User: A histidine sits in a loop just ahead of two helix glycines on the acyl-coenzyme A thioesterase PaaI. How does this minibinder meet that site?

Target: MMQHDGFSKWLGIEIIEIKEGYSKIKMKIRAEMVNGFGIIHGGIAFSLADSAFAFACNNRNVLSVALDTSINFIKPIHIGDELTAEAKELHNGKSTGLYHISISNQNNHEVAVFKGLCYRTDKKLIEK

Starting binder: DLELRRDGYRLRAERRDGDLRLTYSYSGAGRSMTMTQTEPVDPDVDVAPVIRAFERATAMTPDAAMFSMADEISAFFARVNQ

The two are predicted to dock like this:
């Protein structure tokens, strides 16, 4: 729903589950996503977490936009890794929402942690 | 320890007991974005490449700068720890 650019399609994100205040998505790390040392471009991991955040905060049919985001990179990510981003709502307010996103690899090791604060606009994403 | 600021952009490099913590952030127009990565490094490692990357990033939009600095910091650690 919030995916309107070619970069999001290029990432190859698969949705596992979306529900109120929650999202779980995954993607596979392809060879073209890594630098010359075989380490994923950090922007890819950030983009995956940001997508999970957007899905989680926008599934209440109120257009919500990011206010504050932060990411901590914990472990290296390599070609062939399958990353799962799981977004959980920590707080749902009328004007703001707070979310925690964990990215884990295929071995269930946490490779990055993301926190996002969103602002809830007056606009709806879809009609009734 | 080192801290650079240009407008709403900030880079910090902190050394603690053999670890190097690199923090990049942007704050402006009611938004903030932060990226942190910490790894053990040799005590004489040179952070100049990260500083140069930061100088380039301050000429970008905040979203582009975030992507760029995440890439540059991860590449820096990969290079110095190879």
């Amino acid at each position: 729903m919030m995916q309107h650019d070619g970069f999001s399609k290029w990432l190859g994100i698969e949705i596992i589950e979306i529900k109120e205040g929650y999202s779980k998505i995954k993607m596979k790390i392809r060879a073209e996503m890594v630098n010359g040392f075989g380490i994923i471009h950090g922007g890819i991991a950030f983009s995956l977490a940001d997508s999970a955040f957007a899905f989680a905060c926008n599934n209440r049919n109120v257009l919500s936009v990011a206010l504050d985001t932060s990411i901590n990179f914990i472990k290296p990510i390599h070609i062939g890794d399958e990353l799962t981003a799981e977004a959980k709502e920590l707080h749902n307010g009328k004007s703001t929402g707070l979310y925690h996103i964990s990215i884990s690899n295929q071995n269930n090791h946490e490779v990055a942690v993301f926190k996002g604060l969103c602002y809830r606009t007056d606009k709806k994403l879809i009609e009734k | 320890d080192l801290e650079l600021r240009r407008d709403g952009y900030r880079l910090r490099a902190e050394r603690r007991d053999g670890d190097l913590r690199l923090t990049y952030s942007y704050s402006g127009a009611g938004r903030s974005m932060t990226m942190t990565q910490t790894e053990p490094v040799d005590p004489d490692v040179d952070v100049a490449p990260v500083i140069r990357a930061f100088e380039r990033a301050t000429a970008m939009t905040p979203d582009a700068a975030m992507f760029s600095m995440a890439d540059e910091i991860s590449a820096f650690f990969a290079r110095v720890n190879q």

Advisor: Nothing here is assayed; the structures and all effects on binding are a model's predictions. Binder strand 4 pairs with the target strand from L67 to F73. Binder helix 2 lies against that histidine, H41, and the target's F37, I39, G42, G43 and F46. Each design alters the template, the best binder so far.

User: What do M33L and R79E do?

Advisor: Computed binding goes down. On the binder, strand residue M33 only grazes target T69, while helix residue R79 rests on target F37. The new design cannot be placed reliably, so its contacts offer no explanation.

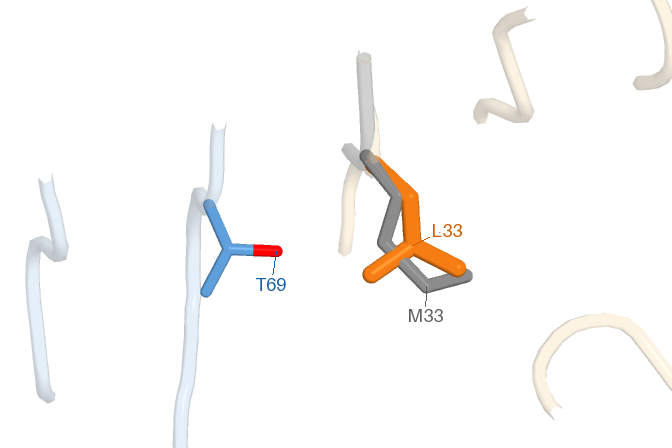
M33L near target T69, with the old side chain gray, the new one orange and the target blue. Each close-up shows one of several predicted models, with close polar atoms joined by dashes; the text goes by what most predictions agree on, which may be fewer bonds.

User: And T36N, on strand 4?

Advisor: Computed binding holds about level. Asparagine keeps the backbone hydrogen bonds to target I71 and F73 and adds a bond to N72, which may merely replace one with water.

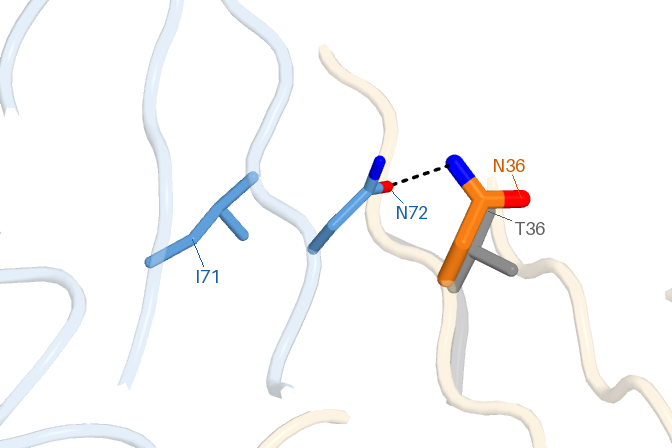
T36N beside target I71 and N72.

User: What about R79W with Q82S?

Advisor: The modelled interaction stays much the same. Binder R79 leans on target F37 and the terminal Q82 brushes it, whereas neither replacement keeps a steady contact. Those contacts seem dispensable.

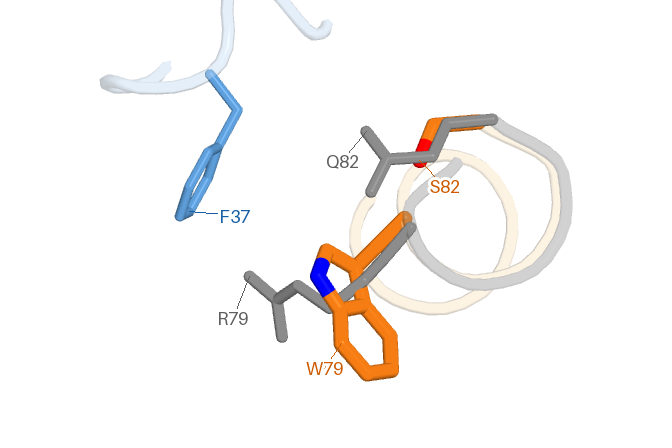
R79W and Q82S with target F37.

User: How does T36L fare?

Advisor: It is computed to be neutral. Leucine preserves the strand pairing and lies against target N72. Elsewhere, binder S74 meets target F73 while binder R79 leaves target F37.

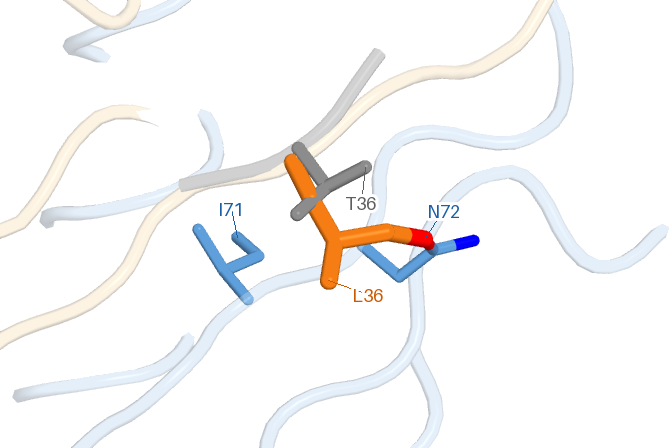
T36L beside target I71 and N72.

User: What happens with P43E and V80A?

Advisor: The modelled interaction gets much weaker. Neither binder P43, in a loop, nor V80, on helix 2, touches the target steadily, and the new design has no dependable placement. Losing a rigid proline or valine's bulk might unsettle the binder's own fold.

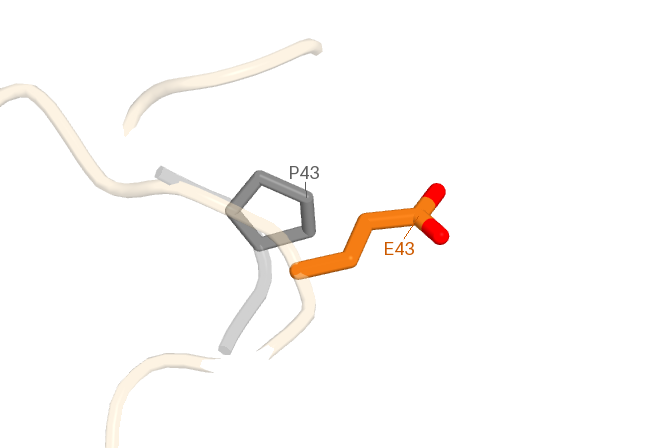
P43E, with no target residue near enough to draw.

User: And A78V, on helix 2?

Advisor: Computed binding hardly moves. Alanine and valine both sit against target I39, so the extra nonpolar bulk appears to add little.

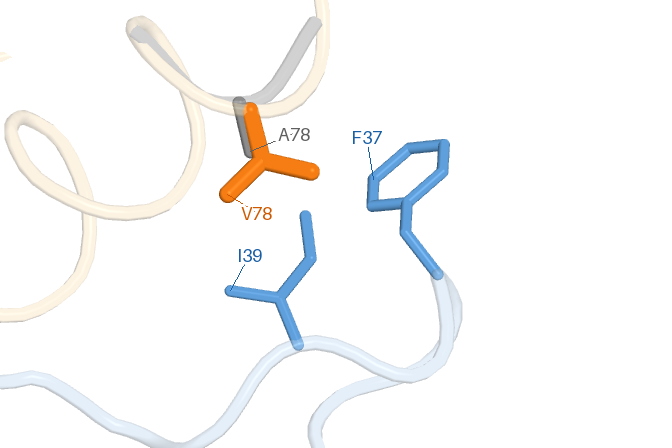
A78V with target F37 and I39.

User: What about S32Q with F67K?

Advisor: The pair is computed to be unfavorable. Binder S32 pairs with the backbone of target L67 and T69 and hydrogen-bonds to D68, while binder F67 covers target F7 and G43. No reliable arrangement emerges afterward. Putting a charge on that nonpolar patch could be costly, but either change may be responsible.

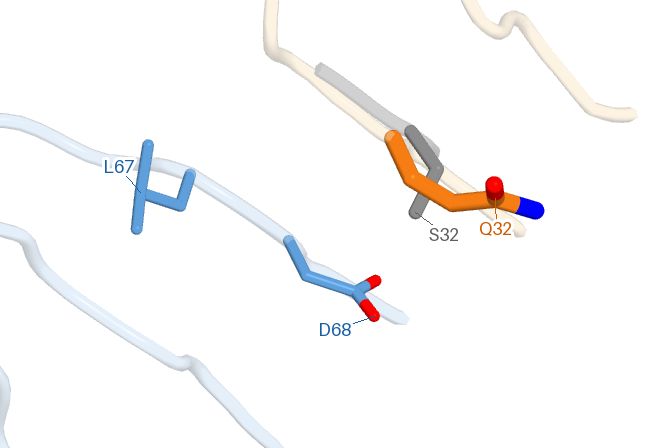
S32Q beside target L67 and D68.

User: What comes of T61S and S74A?

Advisor: Computed binding is essentially unchanged. Binder loop position 61 makes no lasting contact either way. On helix 2, serine skims target I40 and G42, and alanine skims I39 and G42.

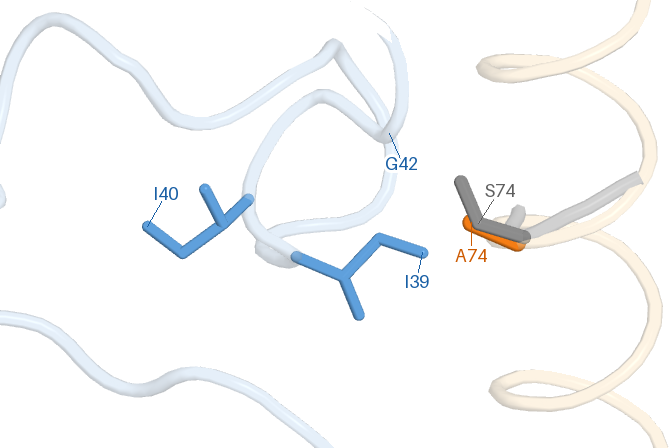
S74A near target I39, I40 and G42.

User: And S32Y with D71G?

Advisor: The modelled interaction gets weaker. Tyrosine keeps the strand pairing but rests on target D68 instead of hydrogen-bonding to it. Binder D71 bonds to target H41 and the backbone of G42 and G43, at the start of a helix, where a carboxylate is typically well suited. Glycine loses those bonds, though binder F67 now reaches H41. Either change could account for the drop.

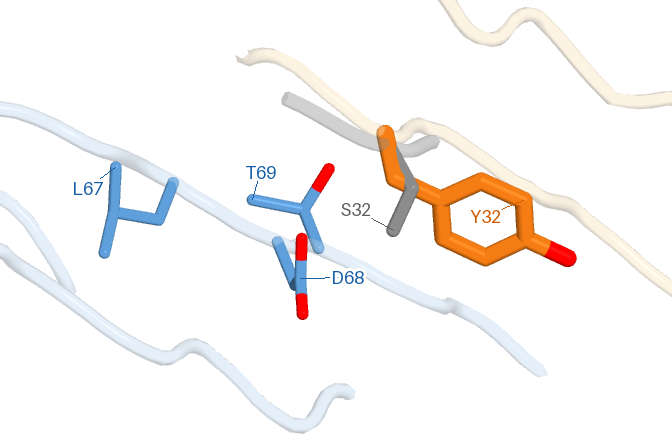
S32Y with target L67, D68 and T69.

User: What does A70M do?

Advisor: Computed binding goes up, and this design replaces the starting binder as the template. On helix 2, alanine contacts target G42 and F73; methionine also reaches G43 and F46. Its long, flexible side chain probably fills space left by the glycines and meets the aromatic rings. Binder F67 also trades target F7 for F46.

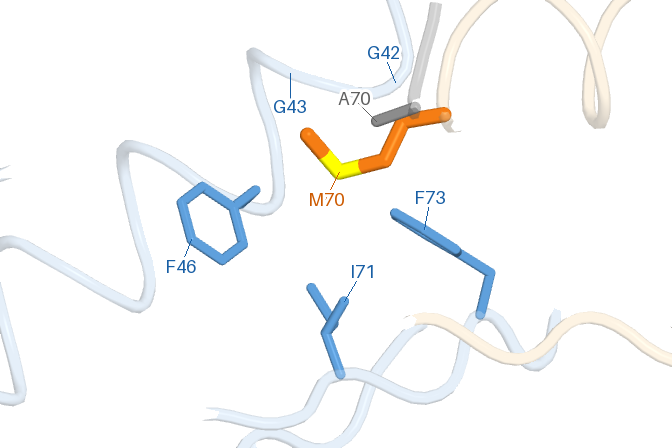
A70M among target G42, G43, F46, I71 and F73.

User: What about T34H with M35A?

Advisor: The modelled interaction gets stronger, and both strand changes join the template. Histidine keeps the backbone bonds to target T69 and I71 and the contact with S70, and adds a hydrogen bond to the acidic D68. Alanine gives up most of methionine's contact with target I71 and F73. Binder S32 loses a backbone-mediated bond to D68, and binder M70 leaves target G43. The histidine's bond plausibly helps, but neither change is isolated.

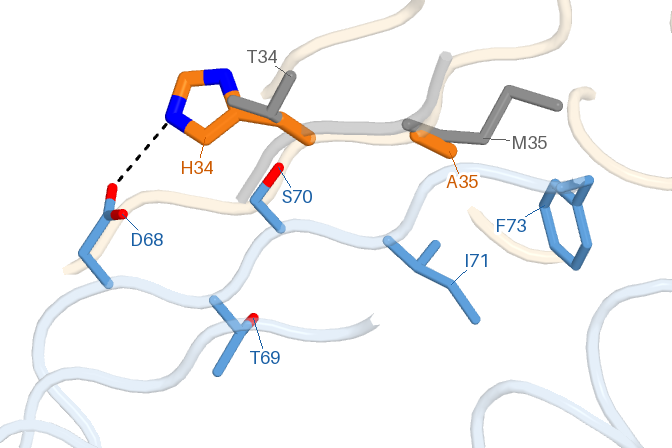
T34H and M35A along target D68, T69, S70, I71 and F73.

User: And H34T with M70A?

Advisor: Computed binding goes down sharply. Threonine drops the bond to target D68, and alanine no longer reaches target F46. This design is the starting binder with only M35A, so binder H34 and M70 appear to matter greatly together, though their shares are unclear.

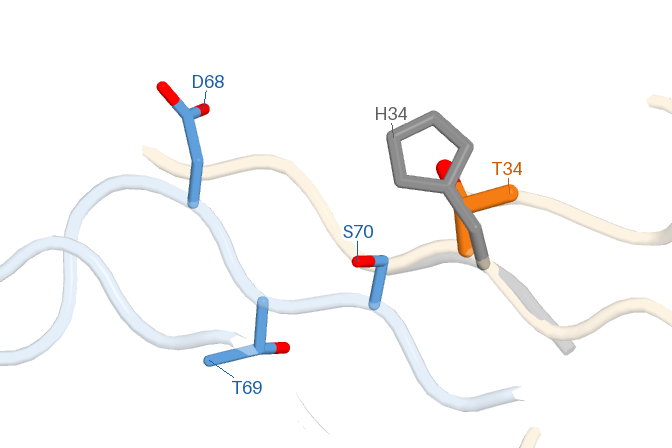
H34T beside target D68, T69 and S70.

User: How do D71Y and A78L fare?

Advisor: They are computed to be strongly unfavorable. Tyrosine lies against target N35 and H41 without aspartate's hydrogen bonds to H41 and G42. Leucine, like alanine, touches target I39, while binder A75 loses target F37. The missing polar bonds are a likely cause, though leucine's bulk may contribute.

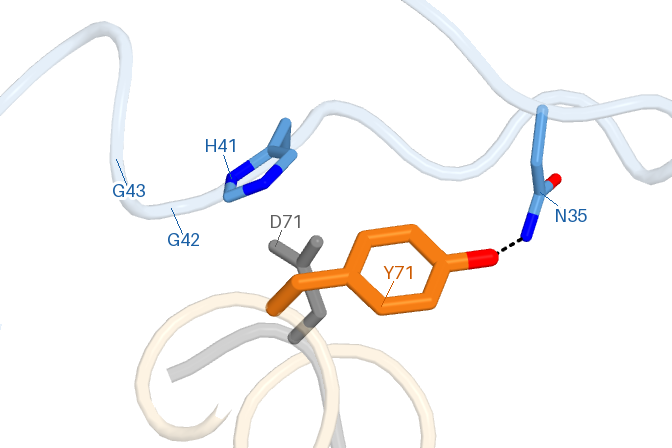
D71Y with target N35, H41, G42 and G43.

User: What happens with D19R and S74Q?

Advisor: The pair is computed to be favorable, and both enter the template. Binder position 19, on strand 3, has no stable target contact before or after. Serine at 74 only brushes the target loop, whereas the longer glutamine rests on I39 and hydrogen-bonds to the backbone of I40. That reach may explain the gain, but so might the charge reversal at 19.

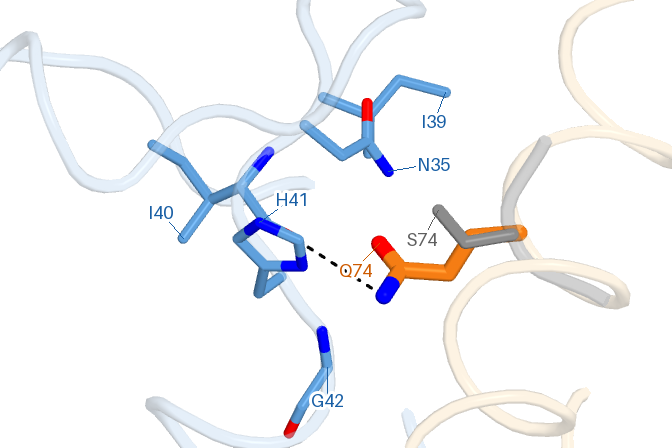
S74Q with target N35, I39, I40, H41 and G42.

User: And T36N with E39D?

Advisor: The modelled interaction is about as strong as before, so the template stands. Asparagine adds hydrogen bonds to target S70 and the I71 backbone, and binder position 39, on the same strand, stays out of steady contact. Binder Q74 exchanges target I39 and I40 for F73.

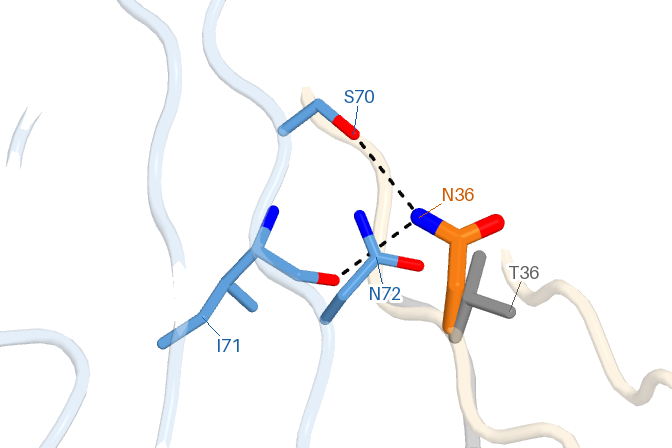
T36N beside target S70, I71 and N72.

User: What about T36N with D71E?

Advisor: Computed binding stays roughly level, and neither is kept. Asparagine adds the same bonds, and binder Q74 shifts the same way. Glutamate loses the bond to target G42 but keeps one to H41 and gains one to N35, suggesting that a longer carboxylate can serve here.

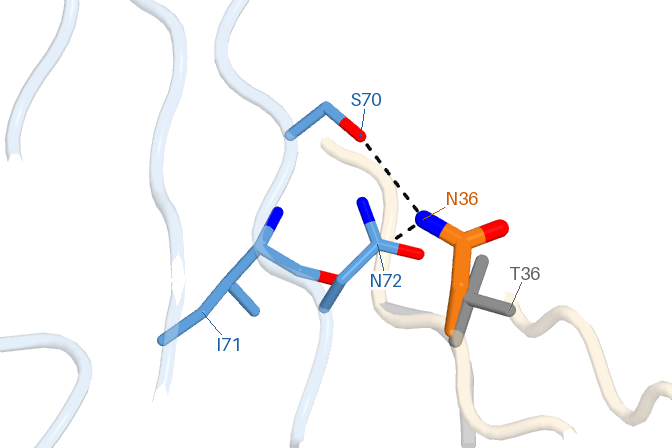
T36N with target S70, I71 and N72.

User: What do D63E and D71L do?

Advisor: The modelled interaction gets far weaker. Binder position 63, on helix 2, has no consistent target contact in either form. Leucine touches target N35 and H41, but its side chain cannot hydrogen-bond, and a new bond from binder Q74 to the target G42 backbone apparently fails to compensate.

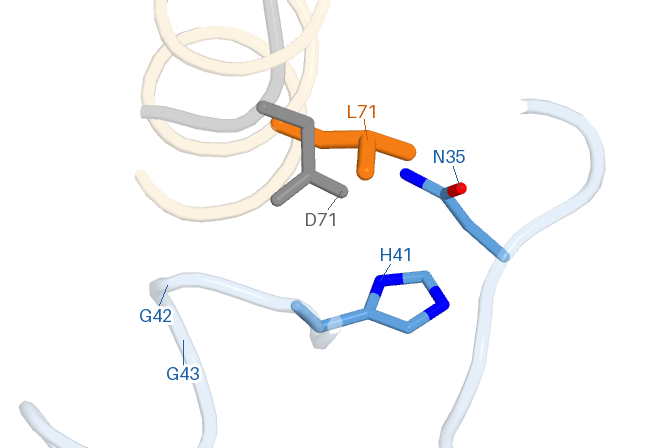
D71L with target N35, H41, G42 and G43.

User: And A78P?

Advisor: It is computed to make little difference and is not carried forward. Proline loses alanine's faint contact with target I39, and binder Q74 again leaves I39 and I40 for target F73. Proline often disrupts helices, but may be tolerated this near the end.

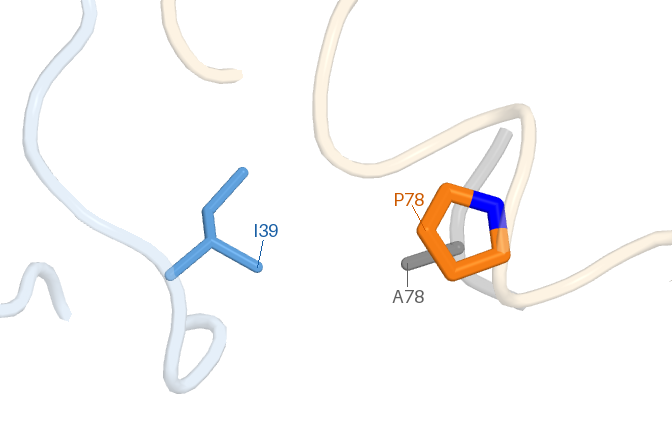
A78P near target I39.

User: Which design comes out best overall?

Advisor: The template carrying D19R, T34H, M35A, A70M and S74Q. Its modelled interaction is far stronger than the starting binder's, and its interface is predicted with confidence.

Final binder: DLELRRDGYRLRAERRDGRLRLTYSYSGAGRSMHATQTEPVDPDVDVAPVIRAFERATAMTPDAAMFSMMDEIQAFFARVNQ

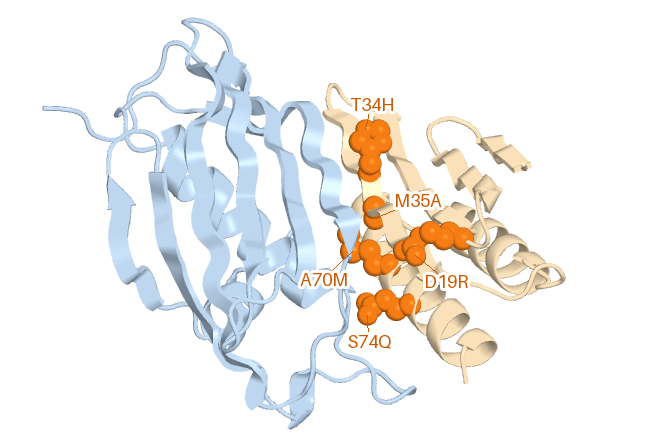
The final complex, with the target pale blue, the binder pale orange and side chains that differ from the start as orange spheres.

User: So what does this target want from a binder?

Advisor: The predictions favor a strand whose positions 32, 34 and 36 pair with the backbone of target L67, T69, I71 and F73, with hydrogen-bonding side chains such as binder S32 and H34 facing target D68. Binder position 36 accepts threonine, asparagine or leucine about equally.

On the binder's helix, they favor a long nonpolar side chain at 70, against target G42, F46 and F73, with an aromatic residue at 67 alongside. They also favor a carboxylate at 71 that bonds to target H41. Glutamine at 74 is favored together with arginine at 19, although its contacts with the target loop can shift at little predicted cost. Extra bulk at 78 or 79 brings no computed gain.

The predictions argue against glycine, tyrosine or leucine at binder position 71: each comes with another change, but computed binding goes down every time. They also disfavor M33L with R79E, S32Q with F67K, and especially P43E with V80A, a sign that residues outside the interface can matter too.